# Design review: a minibinder against an Rrf2 family transcriptional regulator

The target was an Rrf2 family transcriptional regulator from Planctomycetota.

Target sequence: MKISRSTGYALVSVGYIAQNYKEGAVLAARVSKEYGIPLEYLLKILQQLVRANVLRSKRGPRGGFFLARPDTDITLLEVIEAVDGPLASHLHLAEQTNNAPFSLKMEAVCRQSTAKMRDTFAAAKLSEILAE

Starting binder sequence: NHNYSEEEVEALFQEFLAAFREAAGGLPLSEYLVDQLLEMFYMYMYEDDGTEEEFLRDIQEFYDEFMARQ

Folding the sequences together gives this model.
Amino acid sequence: MKISRSTGYALVSVGYIAQNYKEGAVLAARVSKEYGIPLEYLLKILQQLVRANVLRSKRGPRGGFFLARPDTDITLLEVIEAVDGPLASHLHLAEQTNNAPFSLKMEAVCRQSTAKMRDTFAAAKLSEILAE
Amino acid sequence: NHNYSEEEVEALFQEFLAAFREAAGGLPLSEYLVDQLLEMFYMYMYEDDGTEEEFLRDIQEFYDEFMARQ
Repeated sequence: MKISRSTGYALVSVGYIAQNYKEGAVLAARVSKEYGIPLEYLLKILQQLVRANVLRSKRGPRGGFFLARPDTDITLLEVIEAVDGPLASHLHLAEQTNNAPFSLKMEAVCRQSTAKMRDTFAAAKLSEILAE
Repeated sequence: NHNYSEEEVEALFQEFLAAFREAAGGLPLSEYLVDQLLEMFYMYMYEDDGTEEEFLRDIQEFYDEFMARQ
């Protein structure tokens, strides 16, 4: 399991956008200035979040980014997986050992541990995180 | 959708902004409007599926609205 610097930027950006939605779509340029994130890098991250249905973008003169769904529906898992890919064990130890019993057991432990991490992030709703 | 360095994109944006200011007759652009142009330009430059046609259409709409408010 790996959580990147890009995921950190994604999390703070989603938080900022959610808190500023009353002003309309939020410019990536504004998020970039607020948190010191290079605009090119930020736009790549935000587009990943759009593809994952966490954010929606609007083009044109009144464009920018906003939440695609209510903050009660958005989880940290979705944000993390939009940027870093699925939090899943990709170990194929059994294939390397031709299904040796110890490797099947090791593989199962890795999957179970990853599943627990996924459950933690899936339970973390954006609305709860933003609550004061 | 392009593979430009960060310095190349910044230089291209400054050229674009200068051309826009000239086409607008030197009328002042607020910092917010410059940020809007910057974001539109960067989205075109870095979006995998961005097209020049869509970008030019967006810029034309921006320009028309800006001039109409003057």

All structures and binding outcomes described here were computed, and none was measured in an experiment.

## 1. F62W

As a result of F62W, predicted affinity fell below that of the starting sequence, which remained the working design. Binder Phe62, on helix 3, had rested against target Pro61, and with tryptophan there the model could not place the binder reliably. Aromatic rings often pair well with proline, but the larger indole may have needed more room than this site offered.

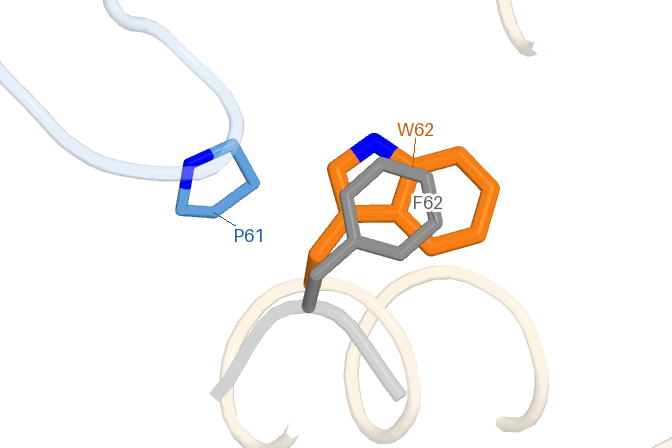
F62W beside target Pro61, with the old side chain in gray, the new one in orange and the target in blue. In every panel, a dashed line is a polar contact in that particular model; only those that persist from model to model count as bonds in the text.

## 2. Y46H

Per the model, Y46H probably did not alter affinity for the target. Binder Tyr46, on helix 2, lay against target Glu40 and hydrogen-bonded to it, and histidine did the same. A smaller ring with a polar group apparently served as well as the phenol. The working design kept tyrosine.

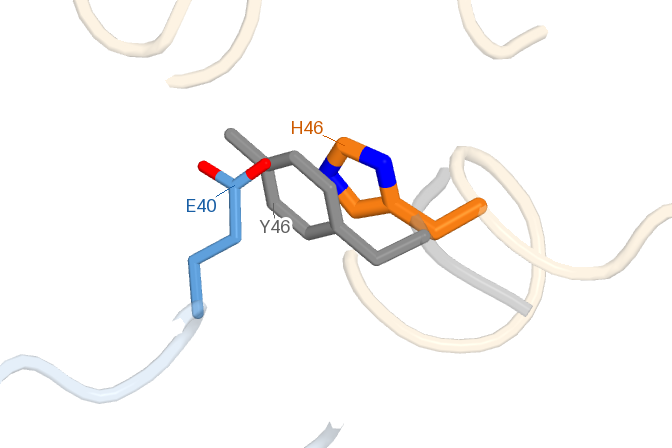
Y46H next to target Glu40.

## 3. Q36F

Mutant Q36F, modelled against the target, showed a loss in affinity and was set aside. Binder Gln36, on helix 2, had touched target Leu27 and Pro61 while hydrogen-bonding to the backbone of target Gly60. The mutant gave no dependable bound structure. Phenylalanine cannot make that hydrogen bond, and its bulky ring probably fitted poorly so close to the target's main chain.

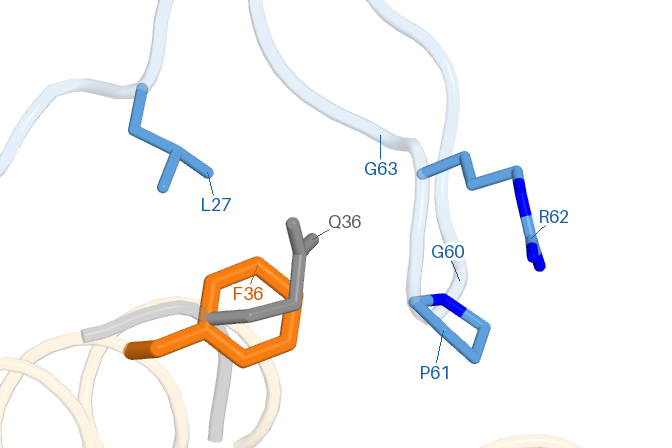
Q36F among target Leu27, Gly60, Pro61 and Arg62.

## 4. Q36N

With Q36N, predicted affinity held. Binder Asn36 stayed in contact with target Leu27 and Pro61, while its hydrogen bond moved from the backbone of target Gly60 to that of Pro61. Together with the phenylalanine result, this suggested that a modestly sized amide mattered more than its exact reach. The working design retained Gln36.

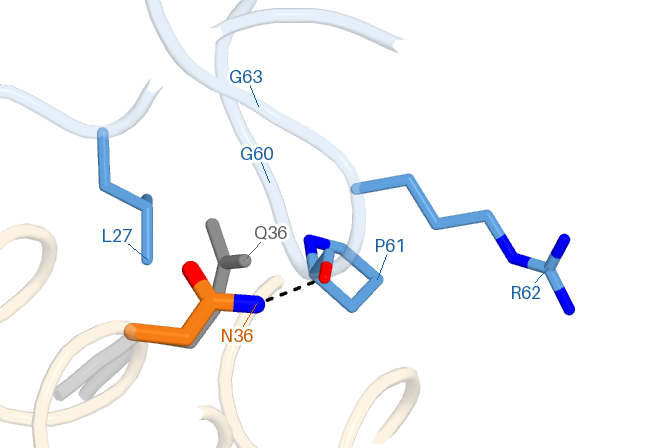
Q36N with target Leu27 and the stretch from Gly60 to Gly63.

## 5. E39V

According to the model, E39V probably lowered affinity by a wide margin, and it was not kept. Binder Glu39, on helix 2, had sat against target Leu27 and Ala28 and hydrogen-bonded to the backbone of target Ala28 and Ala29. Backbone NH groups exposed at the start of a helix are natural partners for a carboxylate. Valine cannot accept such bonds, which may be why the mutant had no well-defined binding position.

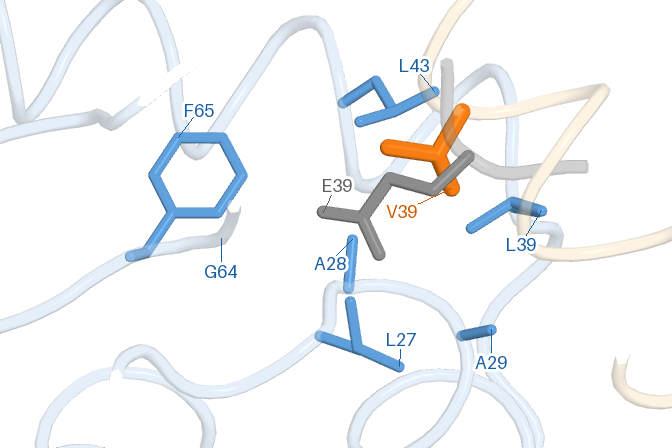
E39V near target Leu27, Ala28, Ala29 and Phe65.

## 6. F62M

Mutant F62M showed essentially no change in computed affinity. Methionine took over the binder's contact with target Pro61, suggesting that a flexible nonpolar chain could stand in for the ring. Elsewhere, binder Glu47 gained a hydrogen bond to target Gln47, and binder Met40 lost contact with target Gly60. Phe62 stayed in the working design.

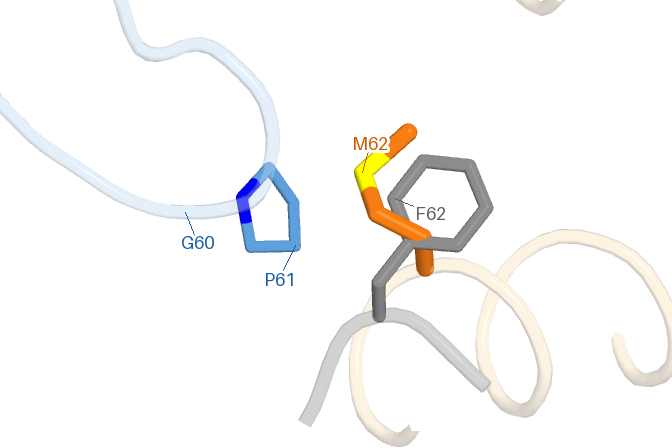
F62M alongside target Gly60 and Pro61.

## 7. D35Y

As a result of D35Y, predicted affinity dropped sharply, so the working design was unchanged. Binder Asp35, on helix 2, had touched target Ala29 and formed a salt bridge with target Lys33. No trustworthy complex emerged for the mutant. Tyrosine removed the negative charge and added considerable bulk, and either change could have been responsible.

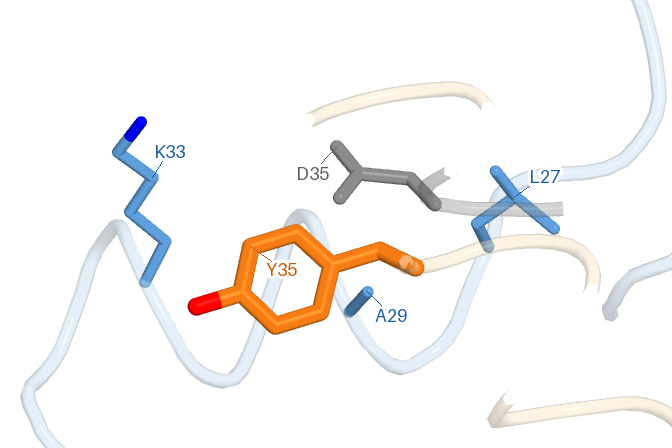
D35Y with target Leu27, Ala29 and Lys33.

## 8. Y46L

Per the model, Y46L probably left affinity where it was. Leucine gave up the binder's hydrogen bond to target Glu40, but still leaned on that residue and also reached target Leu43. Either the bond was worth little or the new nonpolar contact made up for it. The substitution was not carried forward.

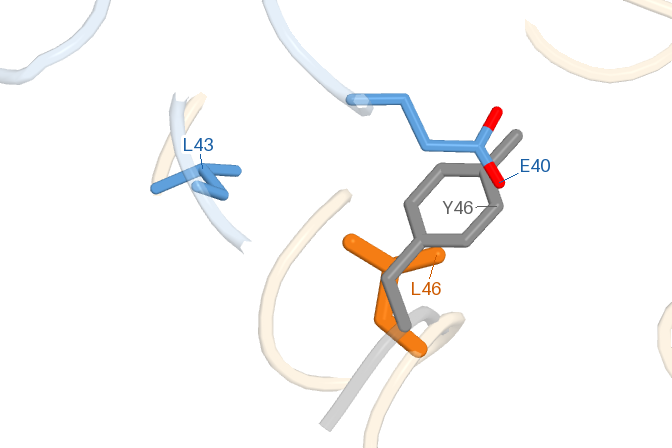
Y46L beside target Glu40 and Leu43.

## 9. L38A

Mutant L38A, modelled against the target, showed no appreciable change in affinity. Binder Leu38, on helix 2, had met target Leu39, whereas alanine made no consistent contact. Binder Glu6 meanwhile settled against target Glu40. The contact between the leucines appeared dispensable, although the working design kept Leu38.

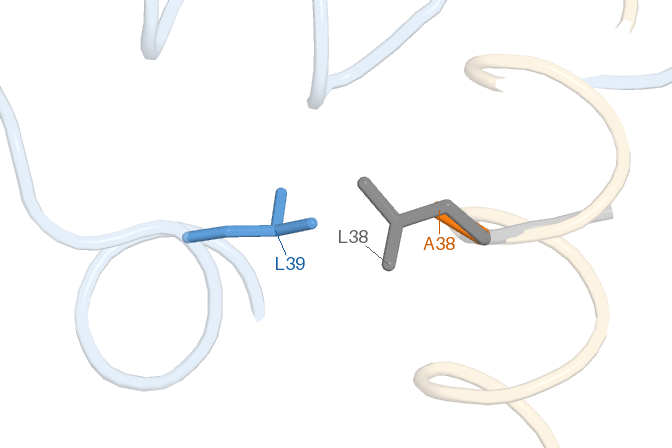
L38A opposite target Leu39.

## 10. D58R

With D58R, expected affinity decreased, and the mutant was dropped. Binder Asp58, on helix 3, had lain against target Gly60, in a stretch that also carries target Lys58, Arg59 and Arg62. The mutant's placement was too uncertain to show new contacts. A long, positive side chain plausibly suited this basic surface poorly, through repulsion, crowding or both.

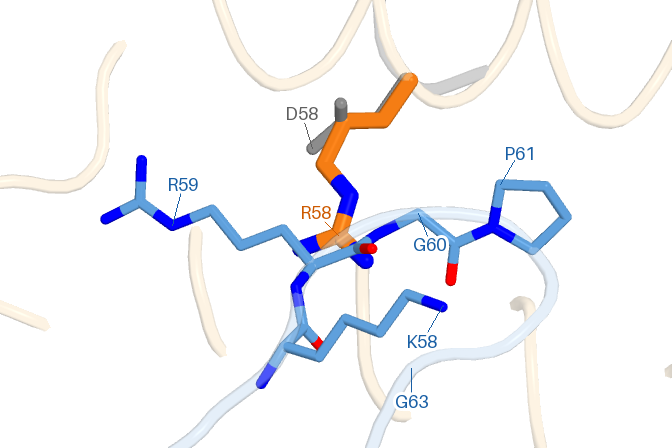
D58R, overlaid on the working design's pose, with target Lys58, Arg59, Gly60 and Pro61.

## 11. E39G

The model indicated that E39G probably lowered affinity, and it found no convincing arrangement for the complex. Glycine left the binder without a side chain to meet target Leu27 or bond to the backbone of target Ala28 and Ala29, and it may also have loosened helix 2. Since valine had lost ground too, the missing carboxylate was the likeliest shared cause. The working design stayed as it was.

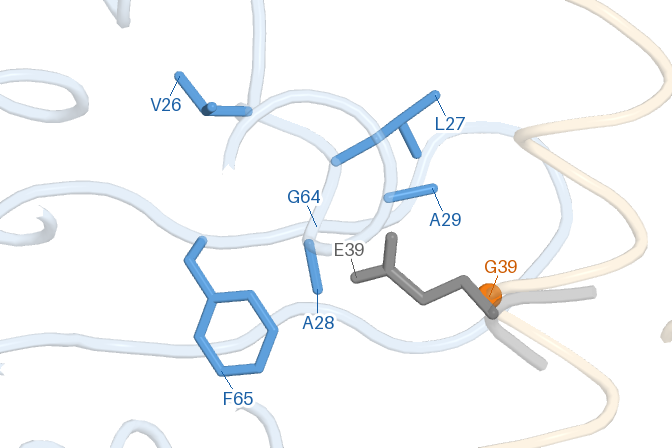
E39G with target Val26 through Ala29, Gly64 and Phe65.

## 12. E6P

Mutant E6P showed a gain in predicted affinity and became the working design. Binder Glu6, on helix 1, had put a negative charge close to target Glu40, whereas proline only grazed that residue. The benefit therefore probably came from relief of repulsion more than from new packing. Proline disrupts the middle of a helix but is often tolerated near its beginning, as it seemed to be here.

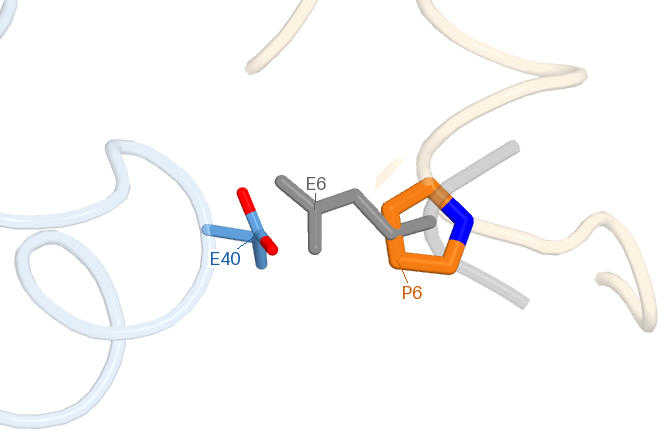
E6P near target Glu40.

## 13. E47P

As a result of E47P, computed affinity decreased relative to the new working design, and the substitution was discarded. Binder Glu47, in the loop after helix 2, had made a hydrogen bond to target Gln47 and a salt bridge with target Arg59. Proline made no lasting contact and may also have constrained the loop. New packing of binder Tyr42 against target Leu43, and of binder Glu54 against target Arg59, evidently did not compensate.

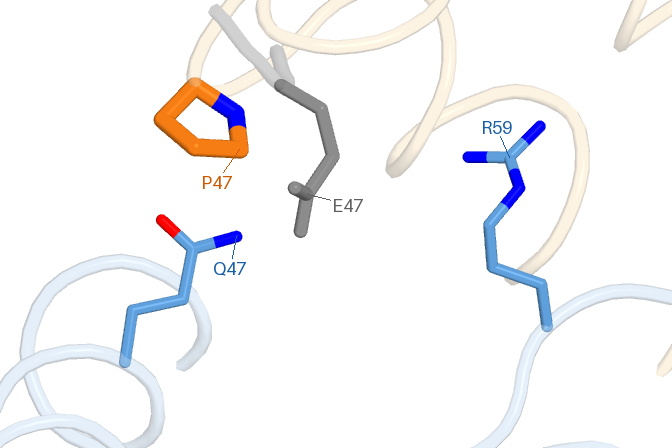
E47P with target Gln47 and Arg59.

## 14. F62Y

Per the model, F62Y probably reduced affinity, so the binder kept Phe62. Tyrosine rested on target Pro61 as phenylalanine had, and the contacts alone did not explain the loss. Methionine had been tolerated here and tryptophan had not, which hinted at a preference for a nonpolar side chain no larger than phenylalanine.

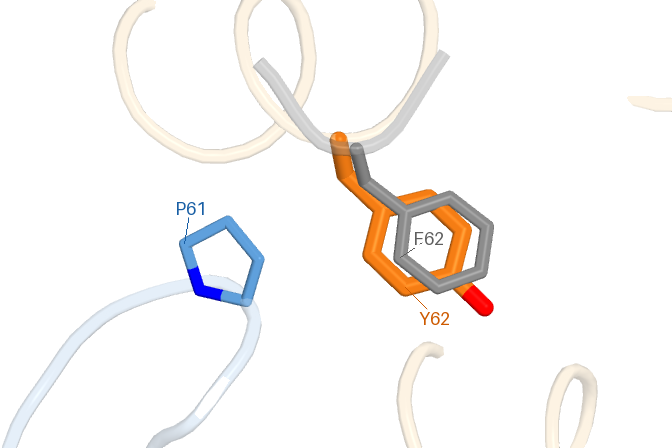
F62Y next to target Pro61.

## 15. E39D

Mutant E39D, modelled against the target, showed a gain in affinity, and the substitution joined E6P in the working design. Aspartate preserved the contacts with target Leu27 and Ala28 and the hydrogen bonds to the backbone of target Ala28 and Ala29. Binder Glu61 also gained a salt bridge with target Arg62. The shorter side chain may have held the same carboxylate with less loss of freedom, or let the binder sit more favorably.

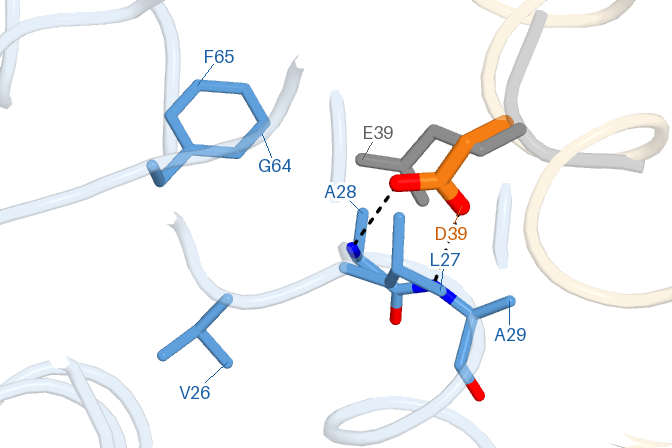
E39D among target Leu27, Ala28, Ala29 and Phe65.

## 16. Y42V

With Y42V, predicted affinity fell steeply, and the mutant was not taken further. Binder Tyr42, on helix 2, had packed against target Leu39 and Leu43. Valine touched the same residues, so the identity of the partners did not account for the drop. The broad ring probably covered this nonpolar patch more fully, and valine's branching near the backbone is also less favorable in a helix.

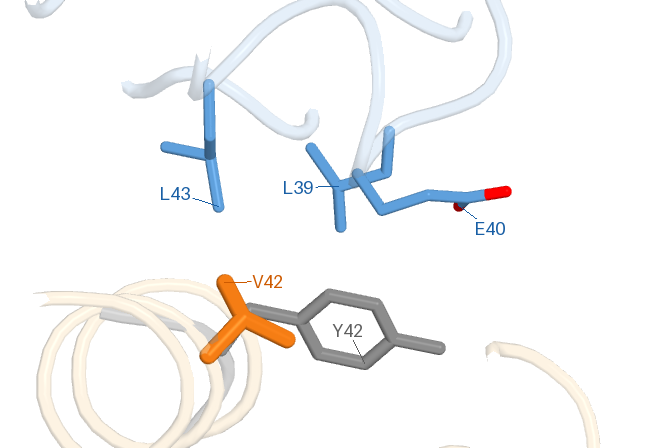
Y42V facing target Leu39, Glu40 and Leu43.

## 17. Y46Q

According to the model, Y46Q probably weakened binding, and tyrosine was retained. In this working design, binder Tyr46 lay against target Glu40 without a hydrogen bond. Glutamine bonded to that residue's backbone and touched target Leu43. Binder Tyr42 and Met43 gained contacts with target Glu40 and Leu43, respectively, but binder Glu61 lost its salt bridge with target Arg62.

That loss may have contributed, or a flexible polar chain may have covered the site less well than a ring or a leucine. Histidine and leucine had been tried in an earlier working design, so the comparison was indirect.

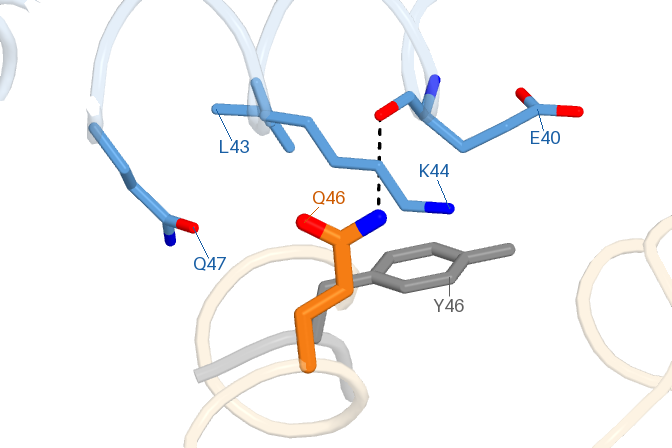
Y46Q with target Glu40, Leu43, Lys44 and Gln47.

## 18. G50Y

Mutant G50Y showed a gain in computed affinity and became the working design. Binder Gly50, in the loop between helices 2 and 3, had made no regular contact with the target, whereas tyrosine lay against target Arg59. Aromatic rings pair well with arginine's flat, positively charged end and its aliphatic stem, and this added contact was the likely source of the gain.

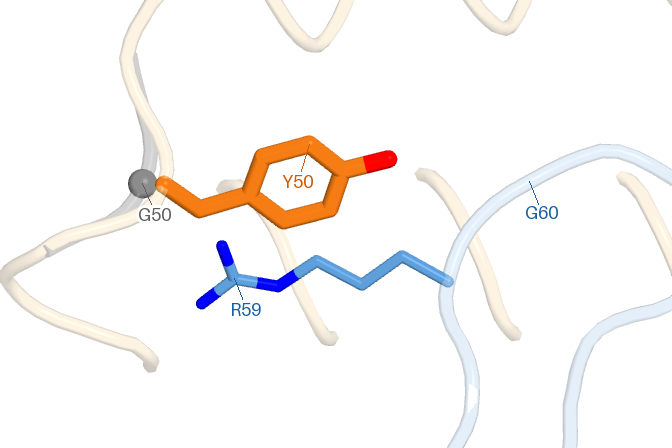
G50Y beside target Arg59 and Gly60.

## The final design and what the target wants

The best design carried E6P+E39D+G50Y. It was predicted to bind far better than the starting sequence, and its interface was modelled with confidence.

Final binder sequence: NHNYSPEEVEALFQEFLAAFREAAGGLPLSEYLVDQLLDMFYMYMYEDDYTEEEFLRDIQEFYDEFMARQ

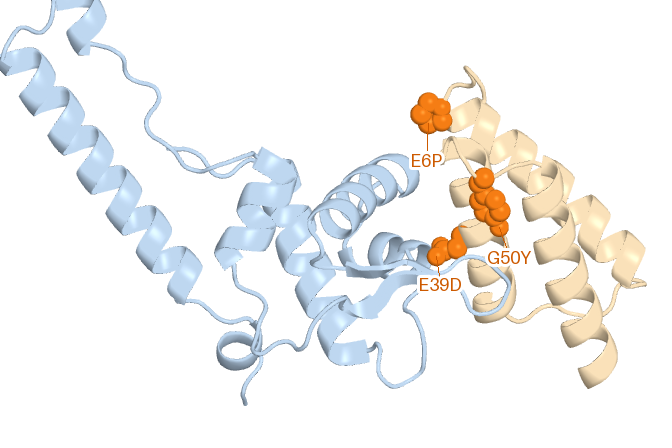
The whole final complex, with the target in pale blue, the binder in pale orange and the side chains of E6P+E39D+G50Y as orange spheres.

The predictions favored an interface carried by binder helix 2, where substitutions at positions 35, 39 and 42 caused the largest losses. Position 39 did best with a carboxylate, preferably aspartate, directed at the backbone of target Ala28 and Ala29. Position 35 favored aspartate over tyrosine, and in the final design it paired with target Arg30 and Lys33. Position 42 favored tyrosine's broad ring over valine for covering target Leu39 and Leu43.

Around the target loop from Arg59 to Arg62, the predictions favored acidic side chains combined with well-fitted packing. Binder Glu47 and Tyr50 met target Arg59, and binder Asp58 lay against target Gly60. Near target Pro61, either amide served at binder position 36, and phenylalanine or methionine at position 62. Near target Glu40, uncharged proline was preferred to glutamate at binder position 6. Binder position 38 tolerated alanine, and position 46 accepted histidine or leucine, though glutamine fared worse.

The predictions argued against removing the binder's carboxylates at positions 35, 39 and 47, placing a bulky ring at 36, or going larger than phenylalanine at 62. They also disfavored like charges facing each other, whether a binder acid beside target Glu40 or a binder arginine against the target's basic loop.